# Reshaping an antibody against the AIDA autotransporter

The surface this antibody covers on the AIDA autotransporter of Salmonella enterica is a patch of strands and adjoining loops, where acidic side chains lie among polar and hydrophobic ones. The binder is an Fv, made of heavy-chain (HC) and light-chain (LC) variable domains.

The target sequence, possibly a single domain: MTKEGDGTLILSNTANDYGNTNINGGTLSANDAAALGSGDVAIAENAKLELGQGTLDNNVTGGGQIIKSGSGDLIVTGDNTYSGGTTITGGMLTADHADSLGTGAIANNGVLQVGEGELENTLSGSGSLVKTGMGELTLSGDNTYSGRHHHCRWCADCR

The starting antibody: VH: EVQLVESGGGLVQPGGSLRLSCAASGFDIDEHRMHWVRQAPGKGLEWVASIRTSRGSISYADSVKGRFTISADTSKNTAYLQMNSLRAEDTAVYYCARESREVVNGTLAYLLGYWGQGTLVTVSS VL: DIQMTQSPSSLSASVGDRVTITCRASQSIYNYLAWYQQKPGKAPKLLIYSASTLQSGVPSRFSGSRSGTDFTLTISSLQPEDFATYYCQQTLNSPLTFGQGTKVEIK

The predicted pose of the binder on its target:
Amino acid sequence: MTKEGDGTLILSNTANDYGNTNINGGTLSANDAAALGSGDVAIAENAKLELGQGTLDNNVTGGGQIIKSGSGDLIVTGDNTYSGGTTITGGMLTADHADSLGTGAIANNGVLQVGEGELENTLSGSGSLVKTGMGELTLSGDNTYSGRHHHCRWCADCR
Amino acid sequence: EVQLVESGGGLVQPGGSLRLSCAASGFDIDEHRMHWVRQAPGKGLEWVASIRTSRGSISYADSVKGRFTISADTSKNTAYLQMNSLRAEDTAVYYCARESREVVNGTLAYLLGYWGQGTLVTVSS
Amino acid sequence: DIQMTQSPSSLSASVGDRVTITCRASQSIYNYLAWYQQKPGKAPKLLIYSASTLQSGVPSRFSGSRSGTDFTLTISSLQPEDFATYYCQQTLNSPLTFGQGTKVEIK
């Protein structure tokens, strides 16, 4: 599936089972990540993927960003390399590993849960960061984060 | 069918070494975090170490850091625990366990759903 | 490190009894708690994860609940095969930690 143009395309059918998704412009929005099918997701620079809830186990690449919107719960589990950043406007985003959050800055105004790894991303916003899972989490990025750190195991600068 | 089989336990003097093996079948070891958990005779469970090869993650309990080394050989589908500088307090049954991840209420739950039979390590002079 | 304090250390009960075992975390662990059953000479068996989710194949007489940092395993009607030692484990953070165990014995 390919999204073109500067507008917003909304996917609402969670029974989709198509291959790869290319977001070449504007915003592709889905309340549930299941609407994206099973293939890889490529987000072009300045394009956006907006998700509300569900499990994103697709691998996400490209120069664009992911927006977690709404009050729902989103899980990301892929090995993701997108570089345009992550914006959490509300609800909960759970990353199995820090590498599921790509390489760009994270603006968190909801709850960000991270299972393990090295979170090198720049963190900002007023939301909460929570460590979950049986691995270790290290925070090493620069941050202007005004939220609370909960159960962060280590970095030298982590509370 | 998922199975874990530990081996390599035995009797060793203090200061000695042993290498434990955990042979896995029914799944690929590189897809799951593997754990070693020990139980001293008549005592409770104590977590020892874990390895997640796909992410390059290794962790140890403080009581074994610097003395024990966890590793895995994905071509043999086997995890290992190299135990050096053994002490009497290391005497225990050593279990290998596989971590699973489940989606529960919109988040991830982590659990040890599969365990081996255990292998006994006795450290005495 | 997160300490798990389990009580009682042992109890005696009859077949058909309702049994309650408690586990307290030294800090908030949300719902990241598992319960295990262990019979003599056997490996632990997972009963409950995420505080209240029953593992596949575990009888419905087992249940788990949470109130703050206090967690409870309940056996609604004890059966002969339920005489064992029970452990809680926090699954929030490394190092992983277990309760000291509760031995359930036949009265």

Every structure here, and every verdict on whether a swap helps, harms or preserves binding, comes from computation rather than measurement.

Antibody residues carry HC or LC, and residues without a prefix belong to the target. Numbering is sequential along each chain. Each round is compared with the baseline, the best design so far.

At the start, HC R33, HC R52 and HC R101 form salt bridges with the acidic patch made by D96 and E116. Side chains from both antibody chains surround M134, while CDR-H3 reaches across the strands at I75 and T94.

## Round 1: LC T91M

What happens when threonine becomes methionine in CDR-L3? Predicted binding is greatly reduced, and the starting design remains the baseline. Both side chains rest against M134, so the contacts do not explain the loss. The longer methionine may crowd this spot.

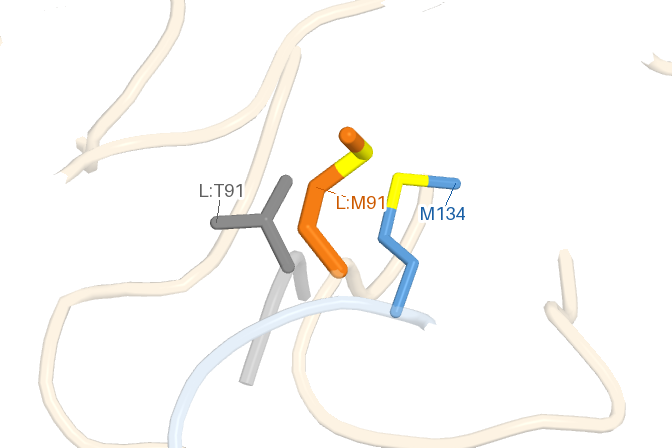
LC T91M beside M134, with the old side chain gray, the new one orange and the target blue. Throughout, dashed lines are the polar contacts of just the one model drawn; only those that persist from model to model count as bonds in the text.

## Round 2: HC I29V and HC R55K

How do conservative swaps in CDR-H1 and CDR-H2 fare together? Predicted binding is improved, and both enter the baseline. HC position 29 has no steady target contact before or after. HC K55 lies against H97, as arginine did, and adds a salt bridge to D99. That charge pairing plausibly explains the gain, though neither swap is tested alone.

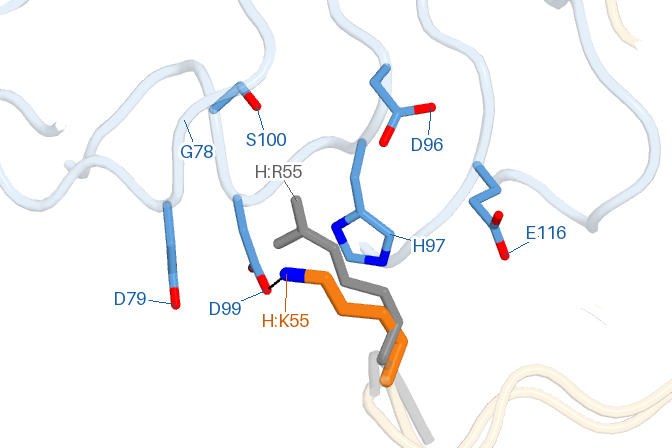
HC R55K with nearby target residues, including D79, H97 and D99.

## Round 3: HC Y110N and LC S94N

What does an asparagine in each CDR3 loop do? The pair is predicted to weaken binding and is dropped. HC N110 still meets G133 and M134 but lacks the tyrosine's hydrogen bond to D96. LC N94 hydrogen-bonds to the M134 backbone, where serine only brushed the loop. The new bond may not make up for losing tyrosine.

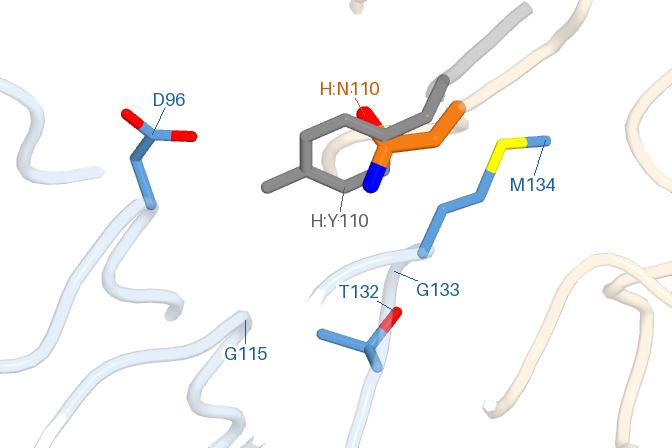
HC Y110N with D96, G115, T132, G133 and M134.

## Round 4: HC L108V and HC L112G

What follows from shortening two CDR-H3 leucines? The design is far less likely to bind, by the model, and is set aside. In the baseline, HC L108 covers I75, T94 and D96, and HC L112 sits against M134. The variant cannot be placed reliably on the target, so lost hydrophobic packing is only a possible explanation.

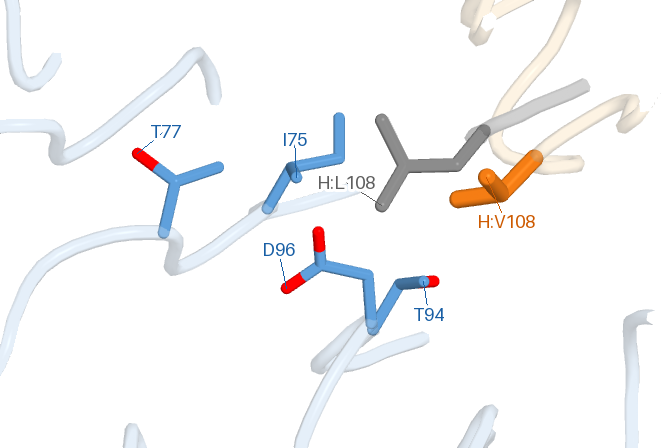
HC L108V with I75, T77, T94 and D96.

## Round 5: LC N93D

How does a negative charge in CDR-L3 affect the design? Predicted binding is essentially unchanged, and the baseline keeps asparagine. Aspartate preserves the contact with K131 and adds a salt bridge to it. The cost of stripping water from the charges may cancel their attraction.

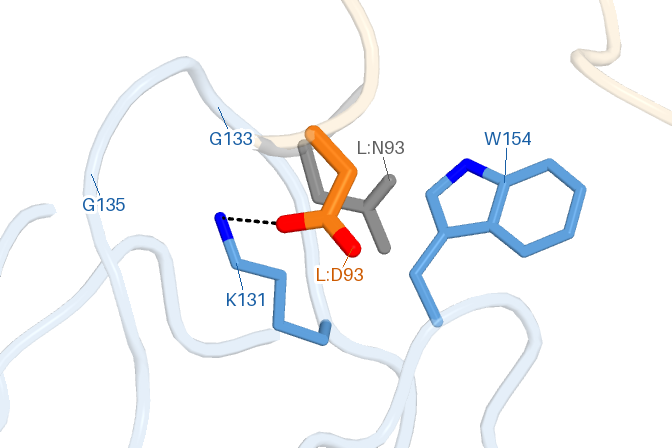
LC N93D with K131, G133, G135 and W154.

## Round 6: HC R101L

What if leucine replaces this CDR-H3 arginine? The swap is predicted to be damaging and is not kept. Arginine touches T77 and forms a salt bridge with D96. Leucine merely rests against D96, and the hydrogen bond from HC Y110 to D96 also disappears. This acidic spot appears to prefer a positive partner.

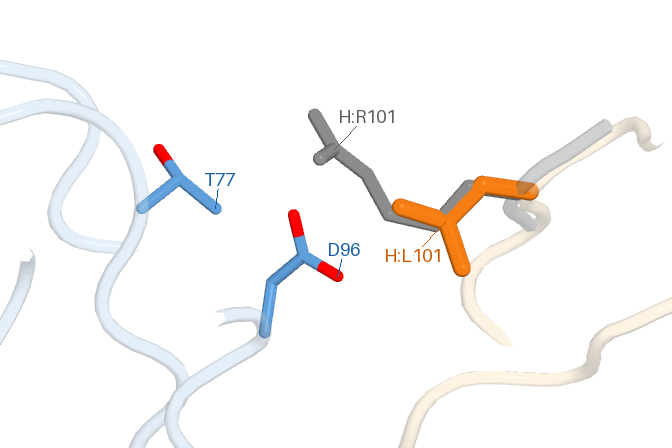
HC R101L beside T77 and D96.

## Round 7: HC R101K and LC L96A

How does lysine do at that position, alongside alanine in CDR-L3? The pair is predicted to strengthen binding and joins the baseline. HC K101 gives up T77 but retains the D96 salt bridge, and LC A96 still touches M134. HC Y110 loses its hydrogen bond to D96 and its contact with M134.

Keeping the charge fits the inference from round 6. The contacts do not explain the gain, however, and neither swap can be credited alone.

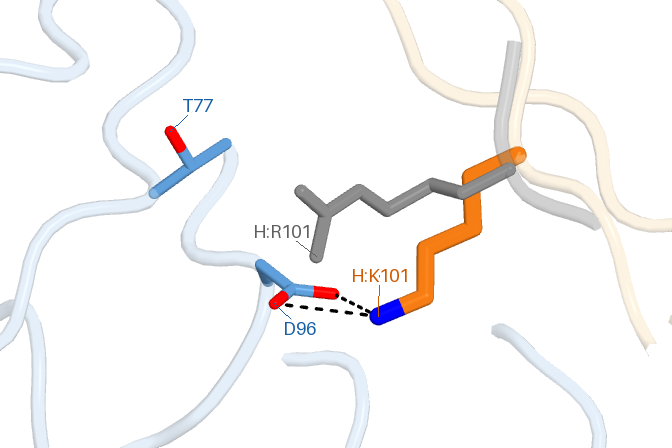
HC R101K beside T77 and D96.

## Round 8: HC G106I and LC Y30R

What comes of isoleucine in CDR-H3 with arginine in CDR-L1? Predicted binding is sharply reduced, so the baseline stands. Beforehand, HC G106 only grazes D73 and I75, and LC Y30 has no stable target contact. The variant has no dependable bound structure. Replacing flexible glycine could distort the loop, but either swap might be responsible.

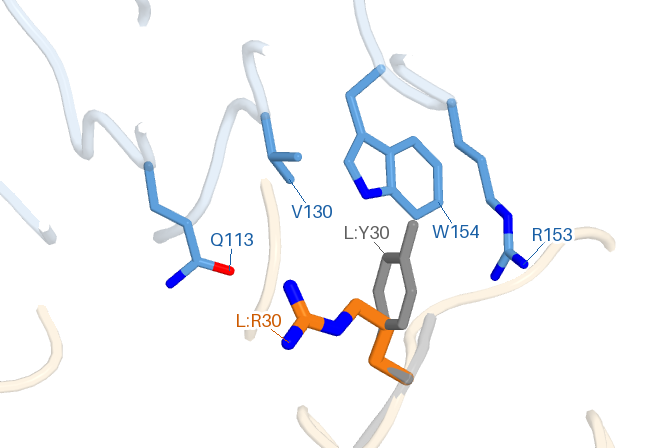
LC Y30R, overlaid on the earlier design's pose, with Q113, V130, R153 and W154.

## Round 9: HC Y110E

What happens when this CDR-H3 tyrosine becomes glutamate? The model makes the design less likely to bind, and tyrosine stays. Glutamate keeps the G133 contact and hydrogen-bonds to the M134 backbone, but leaves T132. Elsewhere, HC R52 loses packing against E116, and HC T107 loses its hydrogen bond to T94. As in round 3, a smaller polar group seems a poor substitute for the ring, and nearby D96 may repel the added charge.

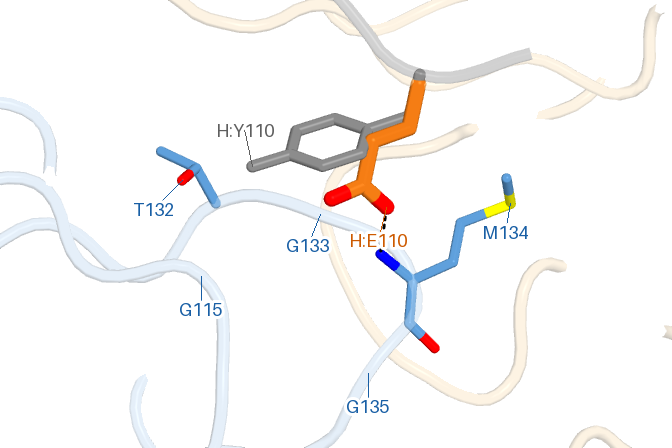
HC Y110E with G115 and the loop from T132 to G135.

## Round 10: LC Q27Y and LC Y30W

How do larger, aromatic side chains fare in CDR-L1? They are predicted to be tolerated, with no clear gain, and are not carried forward. Neither old residue touches the target consistently. LC Y27 now skims H151 and LC W30 skims V130, probably burying too little surface to matter.

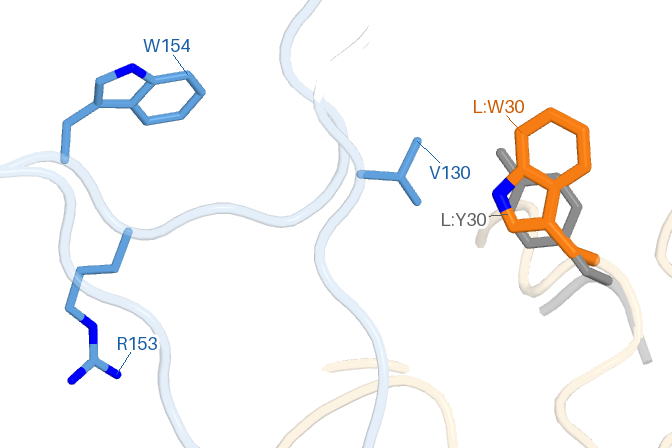
LC Y30W with V130, R153 and W154.

## Round 11: LC T91K

What does lysine do in place of this CDR-L3 threonine? It is predicted to weaken binding, so threonine remains. Close contact with M134 becomes marginal. Packing is also lost between HC E99 and M134, HC Y110 and T132, and HC R52 and E116. Taken with round 1, this suggests that long side chains fit poorly here, charged or not.

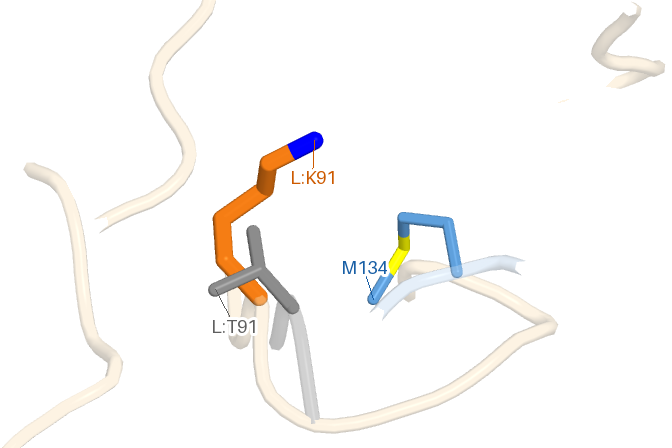
LC T91K beside M134.

## Round 12: HC G106Y

What if this CDR-H3 glycine becomes tyrosine? Predicted binding is reduced, and the swap is discarded. Tyrosine settles against D73, whereas glycine made only glancing contact with D73 and I75. The added contact does not explain the decline. The loop may need glycine's backbone freedom, which would also fit round 8.

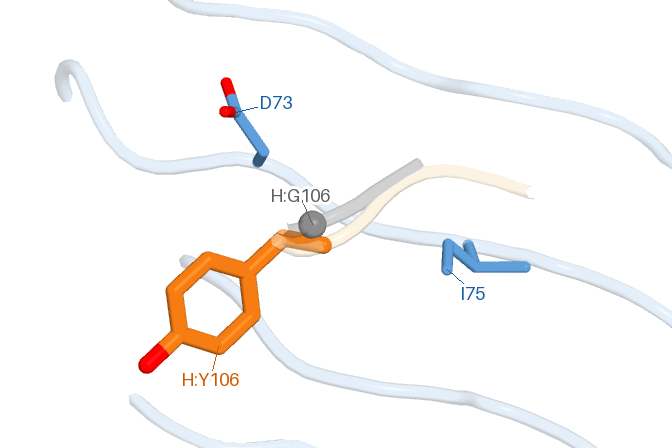
HC G106Y beside D73 and I75.

## Round 13: HC E99N

How does exchanging glutamate for asparagine early in CDR-H3 turn out? It is predicted to be severely damaging, and the baseline holds. Glutamate lies against M134, while the shorter, neutral asparagine makes no lasting target contact. Glutamate may help enclose the methionine, and its charge may also support the loop's shape.

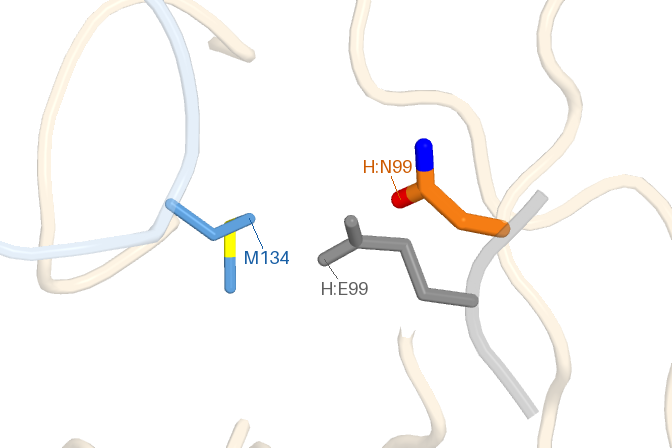
HC E99N beside M134.

## Round 14: HC K55S and HC V103L

What results from serine in CDR-H2 and leucine in CDR-H3? Predicted binding is greatly reduced, and neither is kept. HC S55 touches and hydrogen-bonds to H97, but lacks the salt bridges that the baseline's lysine makes with D79 and D99. HC L103 hardly reaches I75, which valine contacted closely.

LC S94 gains contact with G135, while HC T107 loses its hydrogen bond to T94. Both the missing charge and the poorer fit could contribute.

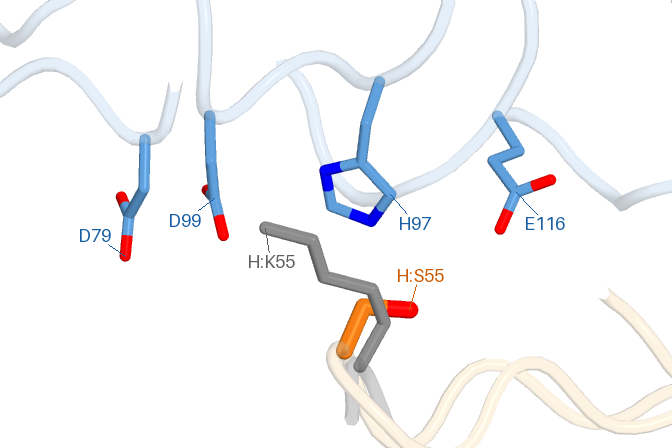
HC K55S with D79, H97, D99 and E116.

## Round 15: HC V103G and LC T91I

What about glycine in CDR-H3 with isoleucine in CDR-L3? The pair is predicted to weaken binding substantially and is dropped. HC G103 retains only a faint touch on I75, while LC I91 still meets M134. HC T107 gains contact with M92 but loses its hydrogen bonds to T94 and Q113, and HC R52 loses packing against E116. Valine may help seat CDR-H3 on the strands, though its effect is not isolated.

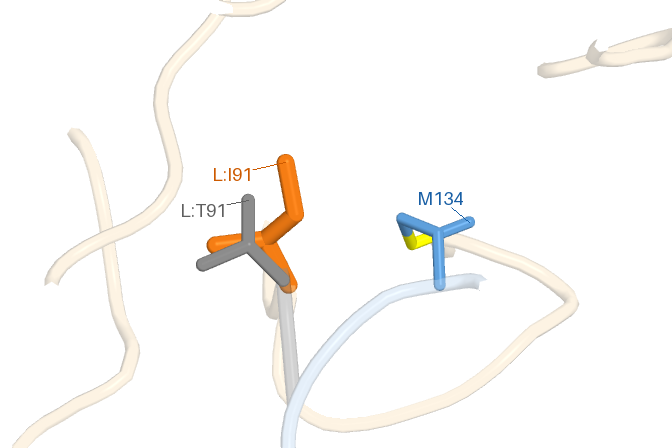
LC T91I beside M134.

## Round 16: HC K55S and HC L108I

How does the CDR-H2 serine fare with an isoleucine in CDR-H3? By the model, this design is less likely to bind, so the baseline stays. HC I108 preserves leucine's contacts with I75, T94 and D96. HC S55 touches H97 but again forfeits the D79 and D99 salt bridges, and HC S57 loses its hydrogen bond to E116. Lost charge pairing is the likelier cause, although isoleucine may contribute.

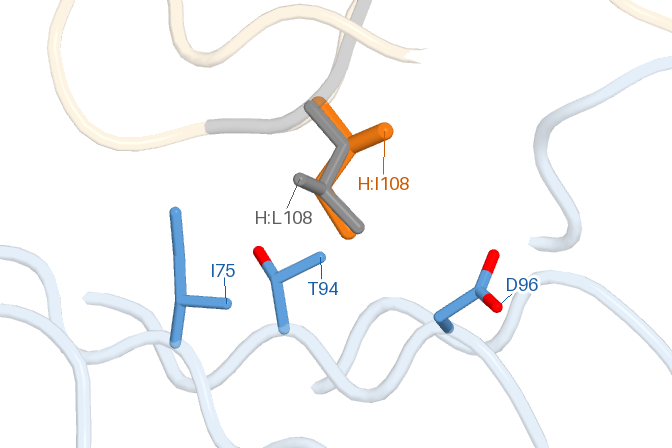
HC L108I with I75, T94 and D96.

## Round 17: LC L92Q

What happens when this CDR-L3 leucine becomes glutamine? The swap is predicted to be advantageous and enters the baseline. Leucine's contact with T132 goes, while the backbone hydrogen bond with G133 remains. Glutamine lies against H151 and hydrogen-bonds to both that residue and the K131 backbone. Its amide appears to suit this polar edge, offering bonds that leucine's side chain cannot.

Elsewhere, HC Y110 regains its hydrogen bond to D96 and LC S94 meets G135, while HC R52 loses packing against E116.

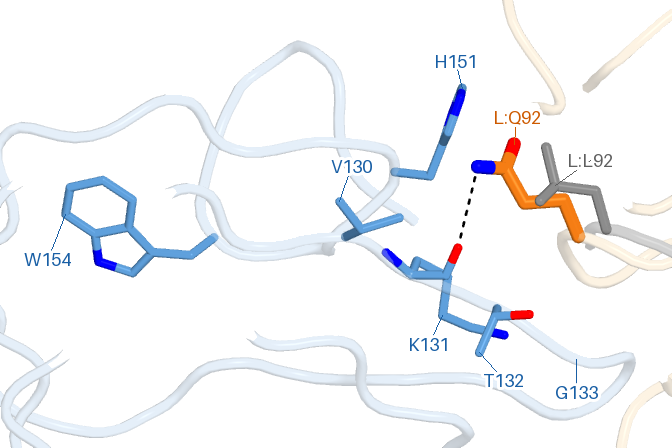
LC L92Q with nearby target residues, including K131, T132, G133 and H151.

## The resulting design

The best design comes from round 17 and carries HC I29V, HC R55K, HC R101K, LC L92Q and LC L96A. Its predicted binding is greatly improved over the start, and its interface is modelled with confidence.

Its sequence: VH: EVQLVESGGGLVQPGGSLRLSCAASGFDVDEHRMHWVRQAPGKGLEWVASIRTSKGSISYADSVKGRFTISADTSKNTAYLQMNSLRAEDTAVYYCARESKEVVNGTLAYLLGYWGQGTLVTVSS VL: DIQMTQSPSSLSASVGDRVTITCRASQSIYNYLAWYQQKPGKAPKLLIYSASTLQSGVPSRFSGSRSGTDFTLTISSLQPEDFATYYCQQTQNSPATFGQGTKVEIK

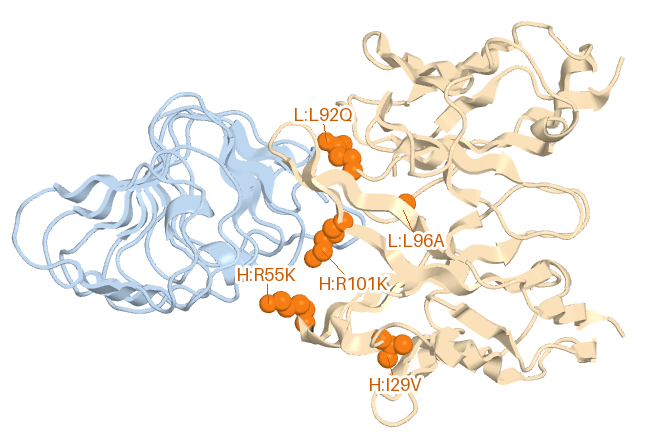
The whole final complex, with the target pale blue, the binder pale orange and side chains that differ from the start as orange spheres.

## What this target wants from a binder

The predictions favor positive side chains facing the acidic patch: HC K55 at D79 and D99, HC K101 at D96, HC R52 at D96 and E116, and HC R33 at E116.

Around M134, they favor a close enclosure formed by HC H35, HC E99, HC L112 and the small LC T91 and LC A96. On the strands, hydrophobic HC V103 and HC L108 cover I75, HC T107 hydrogen-bonds to T94 and Q113, and HC position 106 appears best left as glycine. Along K131 to G133, the favored design combines backbone hydrogen bonds from CDR-L3, the amide of LC Q92, and the ring of HC Y110, which also reaches D96.

The predictions argue against removing positive charge at HC positions 55 and 101, enlarging LC T91 or HC G106, or shortening HC E99 or HC Y110. Trimming the hydrophobic residues of CDR-H3 also looks unfavorable, though that evidence comes only from paired swaps. An extra salt bridge to K131 or larger rings in CDR-L1 bring no predicted benefit.